# Edits to a nanobody against Regulator of microtubule dynamics protein 1

The target is Regulator of microtubule dynamics protein 1 from Apinae, possibly a single domain of it.

Target sequence: MLQRAMELNPKEPTLMYMLGTWCYQVADLTWYQRKIASVIFGEPPSSSFEEALKYFETAEEIDPNFYSQNLLMLGKTYLKLNQKELATKYLKMALEYPAKNEDDRDAKQEAHKLLKKF

Starting nanobody, numbered sequentially along the chain: DVQLVESGGGLVQPGGSLRLSCVASGFTFSSYFMGWVRQAPGKGLEWVSYIRFPILISYADSVEGRFAISRDNAKNTLYLQMNRLKPEDTAVYYCAKEYELILAMTGEDVSIAGQGTQVTVSS

Predicted starting complex, target first:
């Protein structure tokens, strides 16, 4: 999927963000939610926080600071991978991002909450 | 139930303009990337454009500079202004929610829920 996406849309950081978000949400499913999904779909969807990280990092590499929610998701994904130093870096970037819309304010608020848990 | 109802298509000469609309219901419209995909006769789905707020807008290379996407979150409505239309723009146009955009942009087969609106560009 990543290779095909890059072939069709090589400079689309927002596509990478959307793919990363899907991977993150699938990786974050509980065993109960995963069991329900496998009953409905016959096979549970699977992904990993490492895969999500690759997408979010690719998005940031293509267009640095293009979207505050991508910075937030980098921070959250590094937390899931138990890498607090990198998580703190990106959560602070999301917190300090100038808010121009609701996504920016939401990312700032969530980053603030997560940093308080440190 | 998610419903996406497209309208505004029609027959137009090359160089003409059309404005498509898509009225959404059954989900929180403002919370998603929304966009347009199209299907020419005998072809697969092709991504056209997506929008999230005025700052996250993108277009396929084939339509950039000619098409303009917009949304009115208060009316749950997505728009596509199509200018300088070409015969190769002939297709059924569908509005798409975030997941369907991903599938179209990655070249995967996707089932689109709406009926679409036919755009025909012919002399």
């Amino acid at each position: 999927m990543l290779q095909r996406a890059m072939e069709l849309n090589p400079k689309e950081p927002t596509l990478m963000y959307m793919l990363g978000t899907w991977c993150y949400q699938v990786a974050d499913l509980t065993w109960y939610q995963r069991k329900i999904a496998s009953v409905i779909f016959g096979e549970p969807p699977s992904s990993s926080f490492e895969e999500a990280l690759k997408y979010f990092e690719t998005a940031e590499e293509i267009d640095p600071n293009f979207y505050s929610q991508n910075l937030l998701m980098l921070g959250k994904t590094y937390l899931k991978l138990n890498q607090k130093e990198l998580a703190t870096k990106y959560l602070k970037m999301a917190l300090e991002y100038p808010a121009k819309n609701e996504d920016d304010r939401d990312a700032k608020q969530e980053a603030h909450k997560l940093l308080k848990k440190f | 139930d998610v419903q996406l109802v497209e309208s505004g298509g029609g027959l137009v000469q090359p160089g003409g303009s059309l404005r498509l609309s898509c009225v959404a219901s059954g989900f929180t419209f403002s919370s998603y990337f929304m966009g347009w995909v199209r299907q020419a006769p005998g072809k697969g789905l092709e991504w056209v454009s997506y929008i999230r707020f005025p700052i996250l807008i993108s277009y396929a290379d084939s339509v950039e500079g000619r098409f303009a996407i917009s949304r009115d979150n208060a009316k749950n409505t997505l728009y596509l202004q199509m200018n300088r239309l070409k015969p190769e723009d002939t297709a059924v146009y569908y509005c798409a929610k975030e997941y369907e955009l991903i599938l179209a942009m990655t070249g995967e087969d996707v089932s689109i829920a709406g009926q679409g609106t036919q755009v025909t560009v012919s002399s």

Every structure and every effect on binding described here is computed, not measured.

## 1. Arg52→Tyr

Q: The binder's Arg52 forms a salt bridge with Asp103, on a target helix. How does Arg52→Tyr fare?

A: It comes out behind the starting design in the prediction and is dropped. The variant cannot be placed reliably, so its contacts are unknown, but a neutral tyrosine presumably cannot replace the charge pairing.

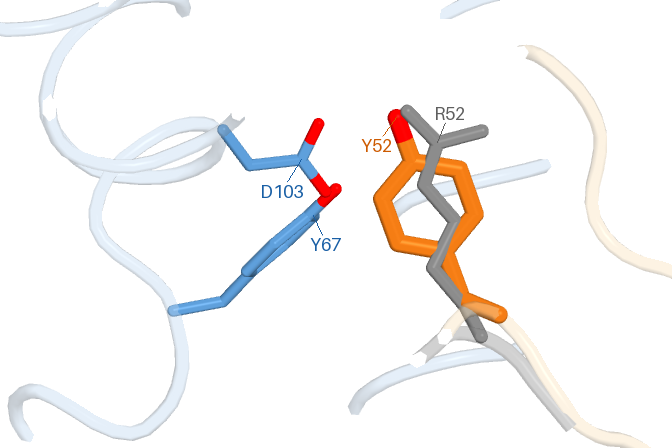
Arg52→Tyr laid onto the earlier design's pose, with the old side chain gray, the new one orange, and target residues Tyr67 and Asp103 blue. Dashes in these pictures mark polar contacts in a single prediction; the text follows the consensus of the predictions, so the two can differ.

## 2. Phe53→Asn

Q: The binder's Phe53 rests against the target's Asn101 and Asp103. What does Phe53→Asn do?

A: It is predicted to stabilize the complex, making this the best design so far. Asn53 hydrogen bonds to target Asp103, although binder Phe33 loses touch with target Tyr67. A small amide probably suits these polar neighbours better than a hydrophobic ring.

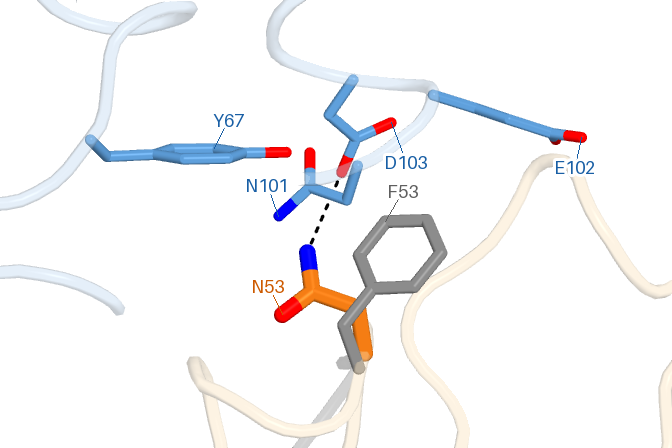
Phe53→Asn beside target residues Tyr67, Asn101, Glu102 and Asp103.

## 3. Ser58→Asn

Q: The binder's Ser58 hydrogen bonds to Glu12, in a target loop. What follows from Ser58→Asn?

A: The prediction is about level with the best design so far, so serine stays. Asn58 bonds to the same glutamate, and binder Phe33 regains target Tyr67. One hydrogen bond donor seems able to stand in for the other.

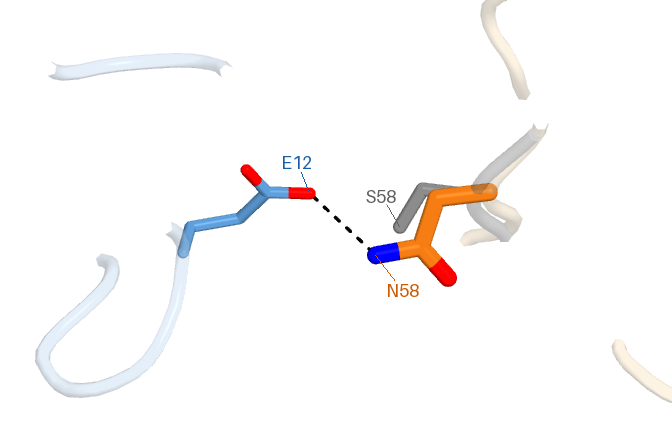
Ser58→Asn next to the target's Glu12.

## 4. Leu56→Ser and Glu98→Phe

Q: The binder's Leu56 lies against target Tyr67, and its Glu98 against target Met18. What happens with Leu56→Ser and Glu98→Phe together?

A: The variant is far inferior by the score, and neither edit is kept. No trustworthy pose emerges. Serine may give up hydrophobic packing, or phenylalanine may crowd the interface, but the two effects cannot be separated.

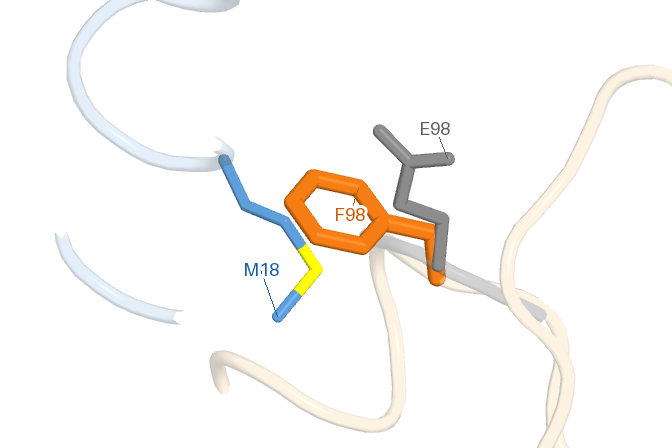
Glu98→Phe laid onto the earlier design's pose, near target Met18.

## 5. Asn53→Leu and Ser58→Arg

Q: The binder's Asn53 and Ser58 hydrogen bond to the target's Asp103 and Glu12, respectively. How do Asn53→Leu and Ser58→Arg compare?

A: The pair comes out behind in the prediction and is set aside. Leu53 sits against target Asn101 and Asp103, while Arg58 forms a salt bridge with target Glu12. Returning a hydrophobic group to position 53 is a plausible cost, though the arginine could also contribute.

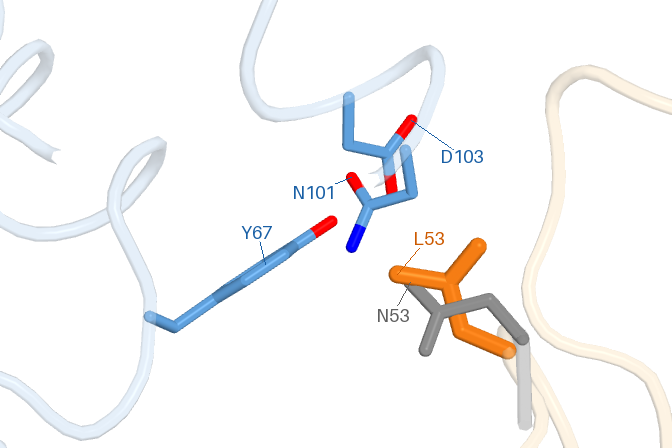
Asn53→Leu with target residues Tyr67, Asn101 and Asp103.

## 6. Ile55→Gln

Q: The binder's Ile55 only grazes Asn101, in a target loop. What is the effect of Ile55→Gln?

A: This variant is superior by the score and becomes the best design so far, carrying Asn53 with it. Gln55 lies along target Lys100 and hydrogen bonds to target Asn101, and binder Phe33 again meets target Tyr67. Glutamine's reach and polar tip likely suit this loop.

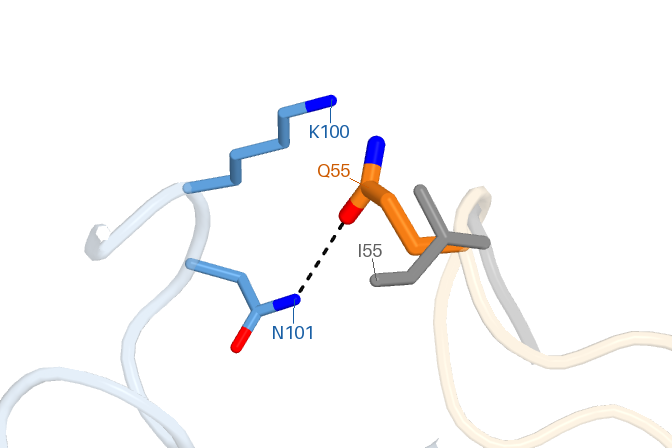
Ile55→Gln beside the target's Lys100 and Asn101.

## 7. Met105→Leu

Q: The binder's Met105 nestles against target Asn9, Glu12 and Leu15, and its backbone hydrogen bonds to that asparagine. Where does Met105→Leu land?

A: It is predicted to destabilize the complex, so methionine remains. Leu105 keeps only target Leu15, and binder Ile102 loses target Leu19. The branched side chain may fit less well than flexible methionine, shifting the backbone out of its hydrogen bond.

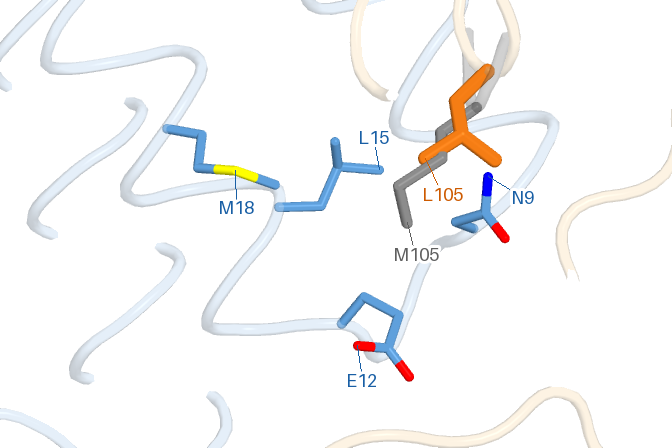
Met105→Leu among target residues Asn9, Glu12, Leu15 and Met18.

## 8. Gln55→Tyr

Q: The binder's Gln55 contacts target Lys100 and hydrogen bonds to target Asn101. What about Gln55→Tyr?

A: In the prediction it falls behind the best design so far, which keeps glutamine. Tyr55 still leans on the lysine but makes no bond to the asparagine. A bulky, rigid ring probably adapts less well to this polar loop.

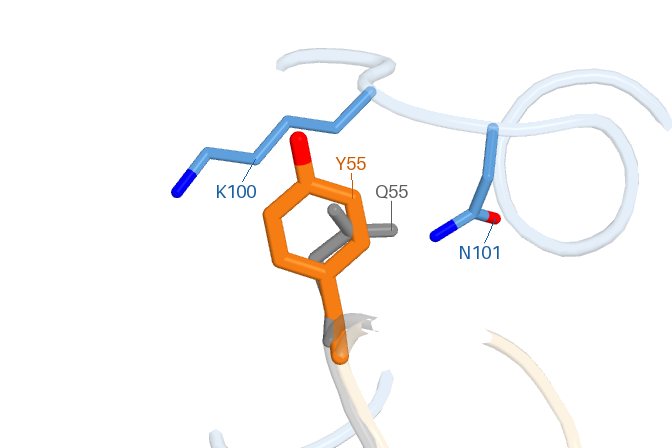
Gln55→Tyr near the target's Lys100 and Asn101.

## 9. Tyr50→Arg

Q: The binder's Tyr50 both touches and hydrogen bonds to target Glu12 and Thr14. How does Tyr50→Arg do?

A: By the score it is inferior, and tyrosine stays. Arg50 makes a salt bridge with target Glu12 and contacts target Thr14 and Met18, but the bond to the threonine goes, as does binder Ile102's contact with target Leu19. Charge pairing apparently does not make up for tyrosine's fit to two partners.

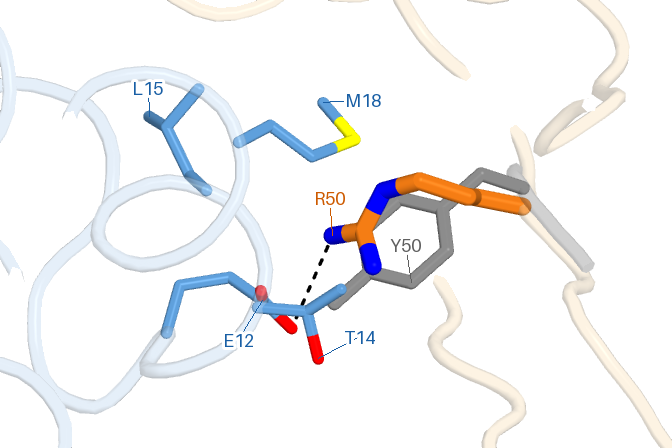
Tyr50→Arg with target residues Glu12, Thr14, Leu15 and Met18.

## 10. Phe33→Ile and Ser58→Tyr

Q: The binder's Phe33 sits among target Thr14, Tyr17, Met18 and Tyr67, while its Ser58 bonds to target Glu12. What comes of Phe33→Ile with Ser58→Tyr?

A: They are predicted to destabilize the complex greatly and are discarded. Ile33 reaches only target Met18, Tyr58 rests on target Glu12 and Pro13, and binder Tyr50 loses its bond to target Thr14. The missing aromatic packing at position 33 is a likely cause, though the added bulk at 58 may share the blame.

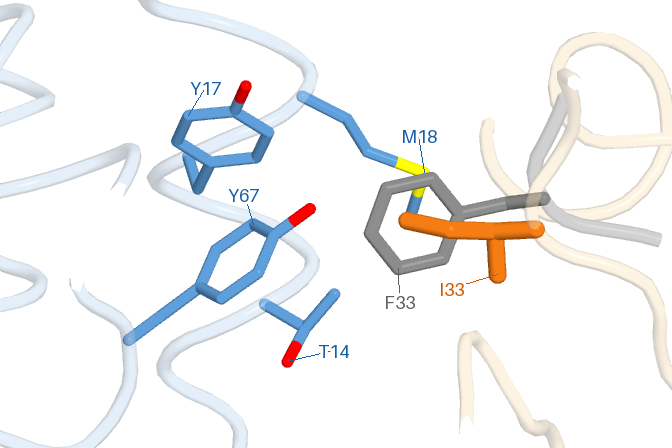
Phe33→Ile among the target's Thr14, Tyr17, Met18 and Tyr67.

## 11. Gln55→Ser and Ile102→Val

Q: The binder's Gln55 engages target Lys100 and Asn101, and its Ile102 touches target Met18 and Leu19. What if both shrink, through Gln55→Ser and Ile102→Val?

A: The score hardly moves, and the best design so far stands. Ser55 merely brushes target Lys100, while Val102 keeps isoleucine's partners and adds target Leu15. A gain at one site may offset a loss at the other, or both edits may matter little.

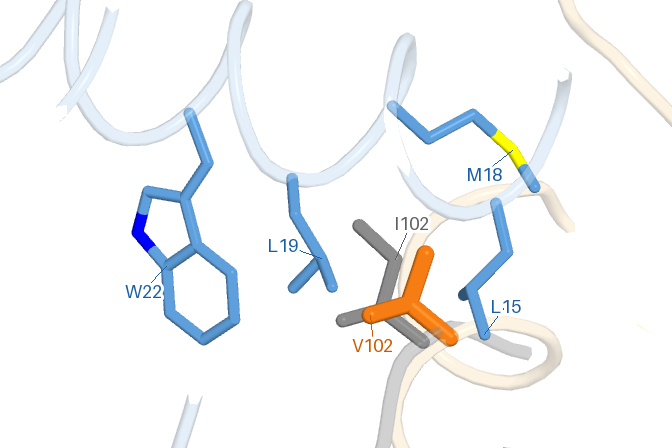
Ile102→Val beside target residues Leu15, Met18, Leu19 and Trp22.

## 12. Met105→Tyr

Q: The binder's Met105 touches target Asn9, Glu12 and Leu15, with a backbone bond to the first. How does Met105→Tyr turn out?

A: It comes out behind in the prediction and is not adopted. Tyr105 keeps target Glu12 and Leu15 and bonds to the backbone of target Lys11, while binder Tyr50 gains target Leu15. Like leucine here, it loses target Asn9, which suggests that this attachment matters.

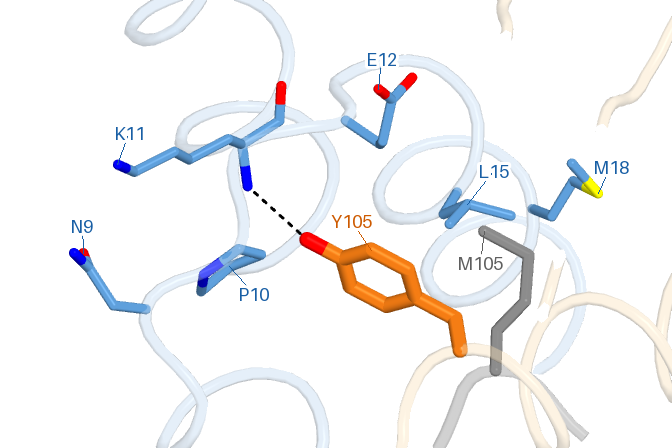
Met105→Tyr with the target's Asn9, Lys11, Glu12 and Leu15.

## 13. Ser58→Lys and Tyr99→Glu

Q: The binder's Ser58 bonds to target Glu12, and its Tyr99 lies against target Trp22. What do Ser58→Lys and Tyr99→Glu bring?

A: Predicted stability is about unchanged, and neither edit is carried forward. Lys58 scarcely reaches target Glu12, Glu99 finds no lasting partner, and binder Met105 stops packing against target Asn9. The lost contacts seem to contribute little, unless something unseen compensates.

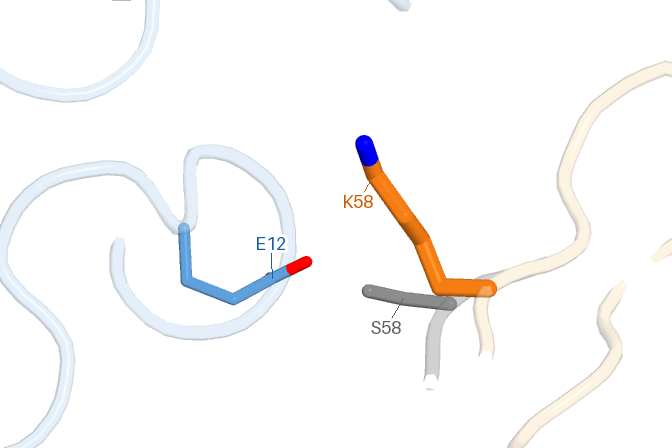
Ser58→Lys near the target's Glu12.

## 14. Thr106→Tyr and Gly107→Ile

Q: The binder's Thr106 contacts target Met1 and Leu15, and its Gly107 just skims target Leu8. How do Thr106→Tyr and Gly107→Ile fare?

A: The prediction puts them far behind, so both are dropped. Tyr106 meets target Ala5 and Ile107 meets target Met1. However, binder Glu98 loses target Met18, and binder Met105 loses its backbone bond to target Asn9 and its contact with target Glu12. Added bulk or the loss of glycine's flexibility may distort the binder loop.

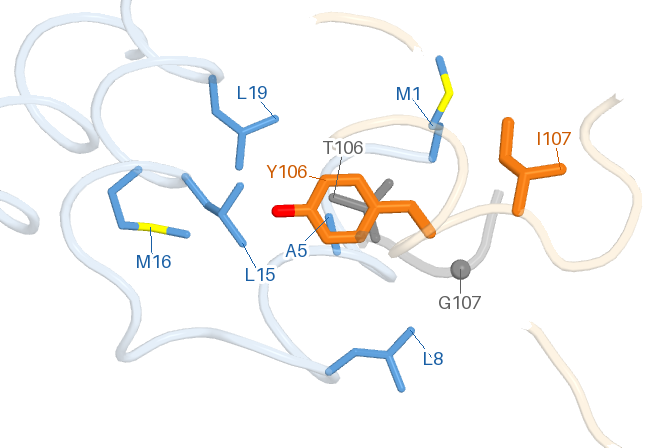
Thr106→Tyr and Gly107→Ile near target residues Met1, Ala5, Leu8 and Leu15.

## 15. Thr106→Leu and Glu108→Ile

Q: The binder's Thr106 rests on target Met1 and Leu15, while its Glu108 has only a glancing contact with that methionine. What results from Thr106→Leu and Glu108→Ile?

A: The variant comes out ahead in the prediction and is now the best design so far. Leu106 presses against target Met1 and Ala5, and its backbone bonds to target Arg4. Ile108 only grazes that arginine, and binder Ile102 loses target Leu19. Leucine's contacts may explain the gain, but removing the charge at 108 could also matter.

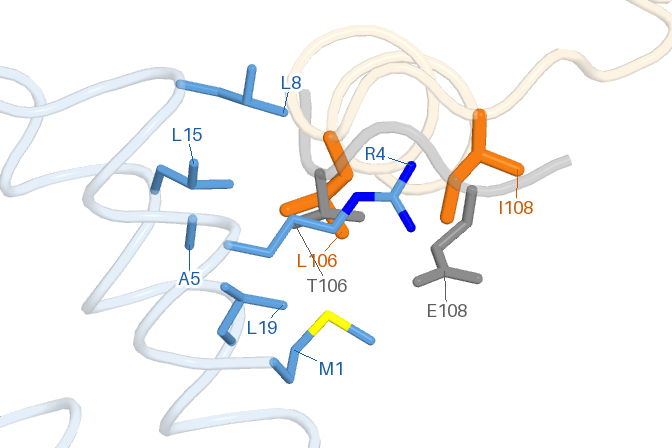
Thr106→Leu and Glu108→Ile near target residues Met1, Arg4, Ala5 and Leu15.

## 16. Phe33→Leu and Arg52→Trp

Q: The binder's Phe33 touches target Thr14, Tyr17, Met18 and Tyr67, and its Arg52 pairs with target Asp103. What happens under Phe33→Leu and Arg52→Trp?

A: A large destabilization is predicted, and both original residues stay. The pose is too uncertain to show contacts. Removing both the ring at 33 and the charge at 52 plausibly costs packing and a salt bridge, in unknown proportions.

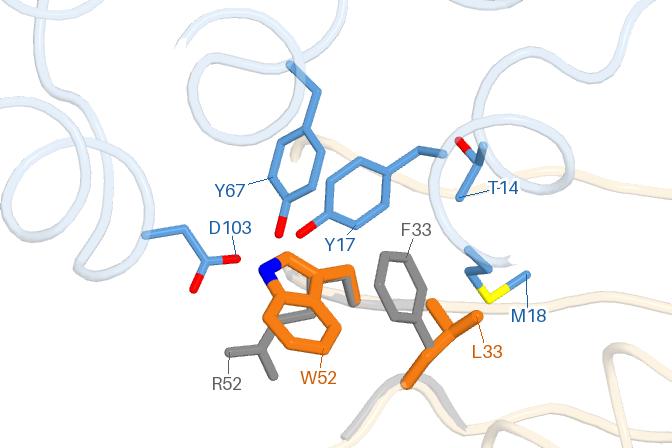
Phe33→Leu and Arg52→Trp laid onto the earlier design's pose, with target Thr14, Tyr17, Met18, Tyr67 and Asp103.

## 17. Arg52→Leu

Q: The binder's Arg52 lies against target Asp103 and forms a salt bridge with it. What does Arg52→Leu do alone?

A: By the score it is far inferior to the best design so far, which keeps arginine. Leu52 contacts target Tyr67 instead, while binder Phe33 loses that tyrosine and binder Asn53 loses target Asn101. Arginine probably supplies a matching charge and helps seat its neighbours too.

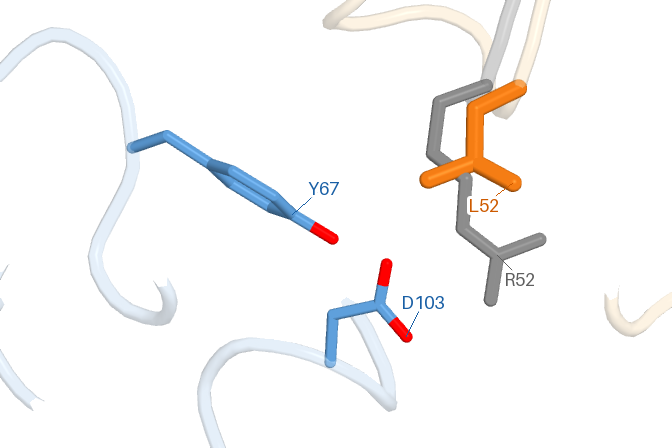
Arg52→Leu beside the target's Tyr67 and Asp103.

## 18. Tyr50→Phe and Arg52→Ile

Q: The binder's Tyr50 hydrogen bonds to target Glu12 and Thr14, and its Arg52 pairs with target Asp103. Where do Tyr50→Phe and Arg52→Ile leave the design?

A: It comes out far behind in the prediction, and neither edit is kept. There is no dependable pose to inspect. Losing the salt bridge would fit the other results at position 52, so the cost of removing tyrosine's hydroxyl remains unknown.

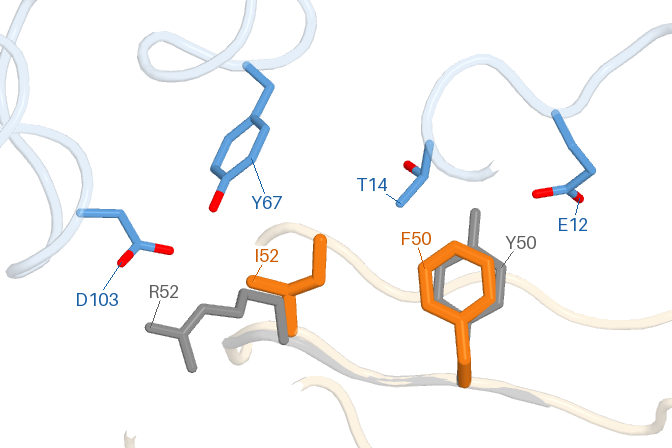
Tyr50→Phe and Arg52→Ile laid onto the earlier design's pose, with target Glu12, Thr14, Tyr67 and Asp103.

## What this target wants from a binder

The best design overall is variant 15, carrying Phe53→Asn, Ile55→Gln, Thr106→Leu and Glu108→Ile. It is far superior to the start by the score, and its interface is modelled with moderate confidence.

Final sequence: DVQLVESGGGLVQPGGSLRLSCVASGFTFSSYFMGWVRQAPGKGLEWVSYIRNPQLISYADSVEGRFAISRDNAKNTLYLQMNRLKPEDTAVYYCAKEYELILAMLGIDVSIAGQGTQVTVSS

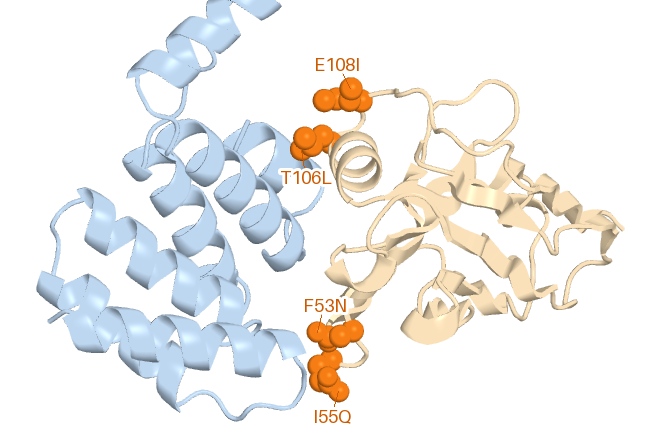
The whole final complex, with the target pale blue, the binder pale orange, and side chains that differ from the start as orange spheres.

Around the target's Lys100, Asn101 and Asp103, the predictions favor polar binder residues: arginine at 52 for the salt bridge, asparagine at 53 and glutamine at 55. Hydrophobic or aromatic residues at these positions fare worse.

Along the target helix bearing Thr14, Tyr17 and Met18, they favor keeping the binder's aromatic Phe33, though it is only ever replaced alongside another edit, and its Tyr50, which bonds to both target Thr14 and Glu12. Nearer the start of the target chain, they favor the binder's flexible Met105, with its backbone bond to target Asn9, and the hydrophobic pair Leu106 and Ile108. Binder positions 58, 99 and 102 appear to tolerate some change.

The predictions argue against removing the binder's Arg52, placing bulky residues at both 106 and 107, or combining serine at 56 with phenylalanine at 98. At positions 50 and 105, they also disfavor trading the existing hydrogen bonds for a new salt bridge or a new bond nearby.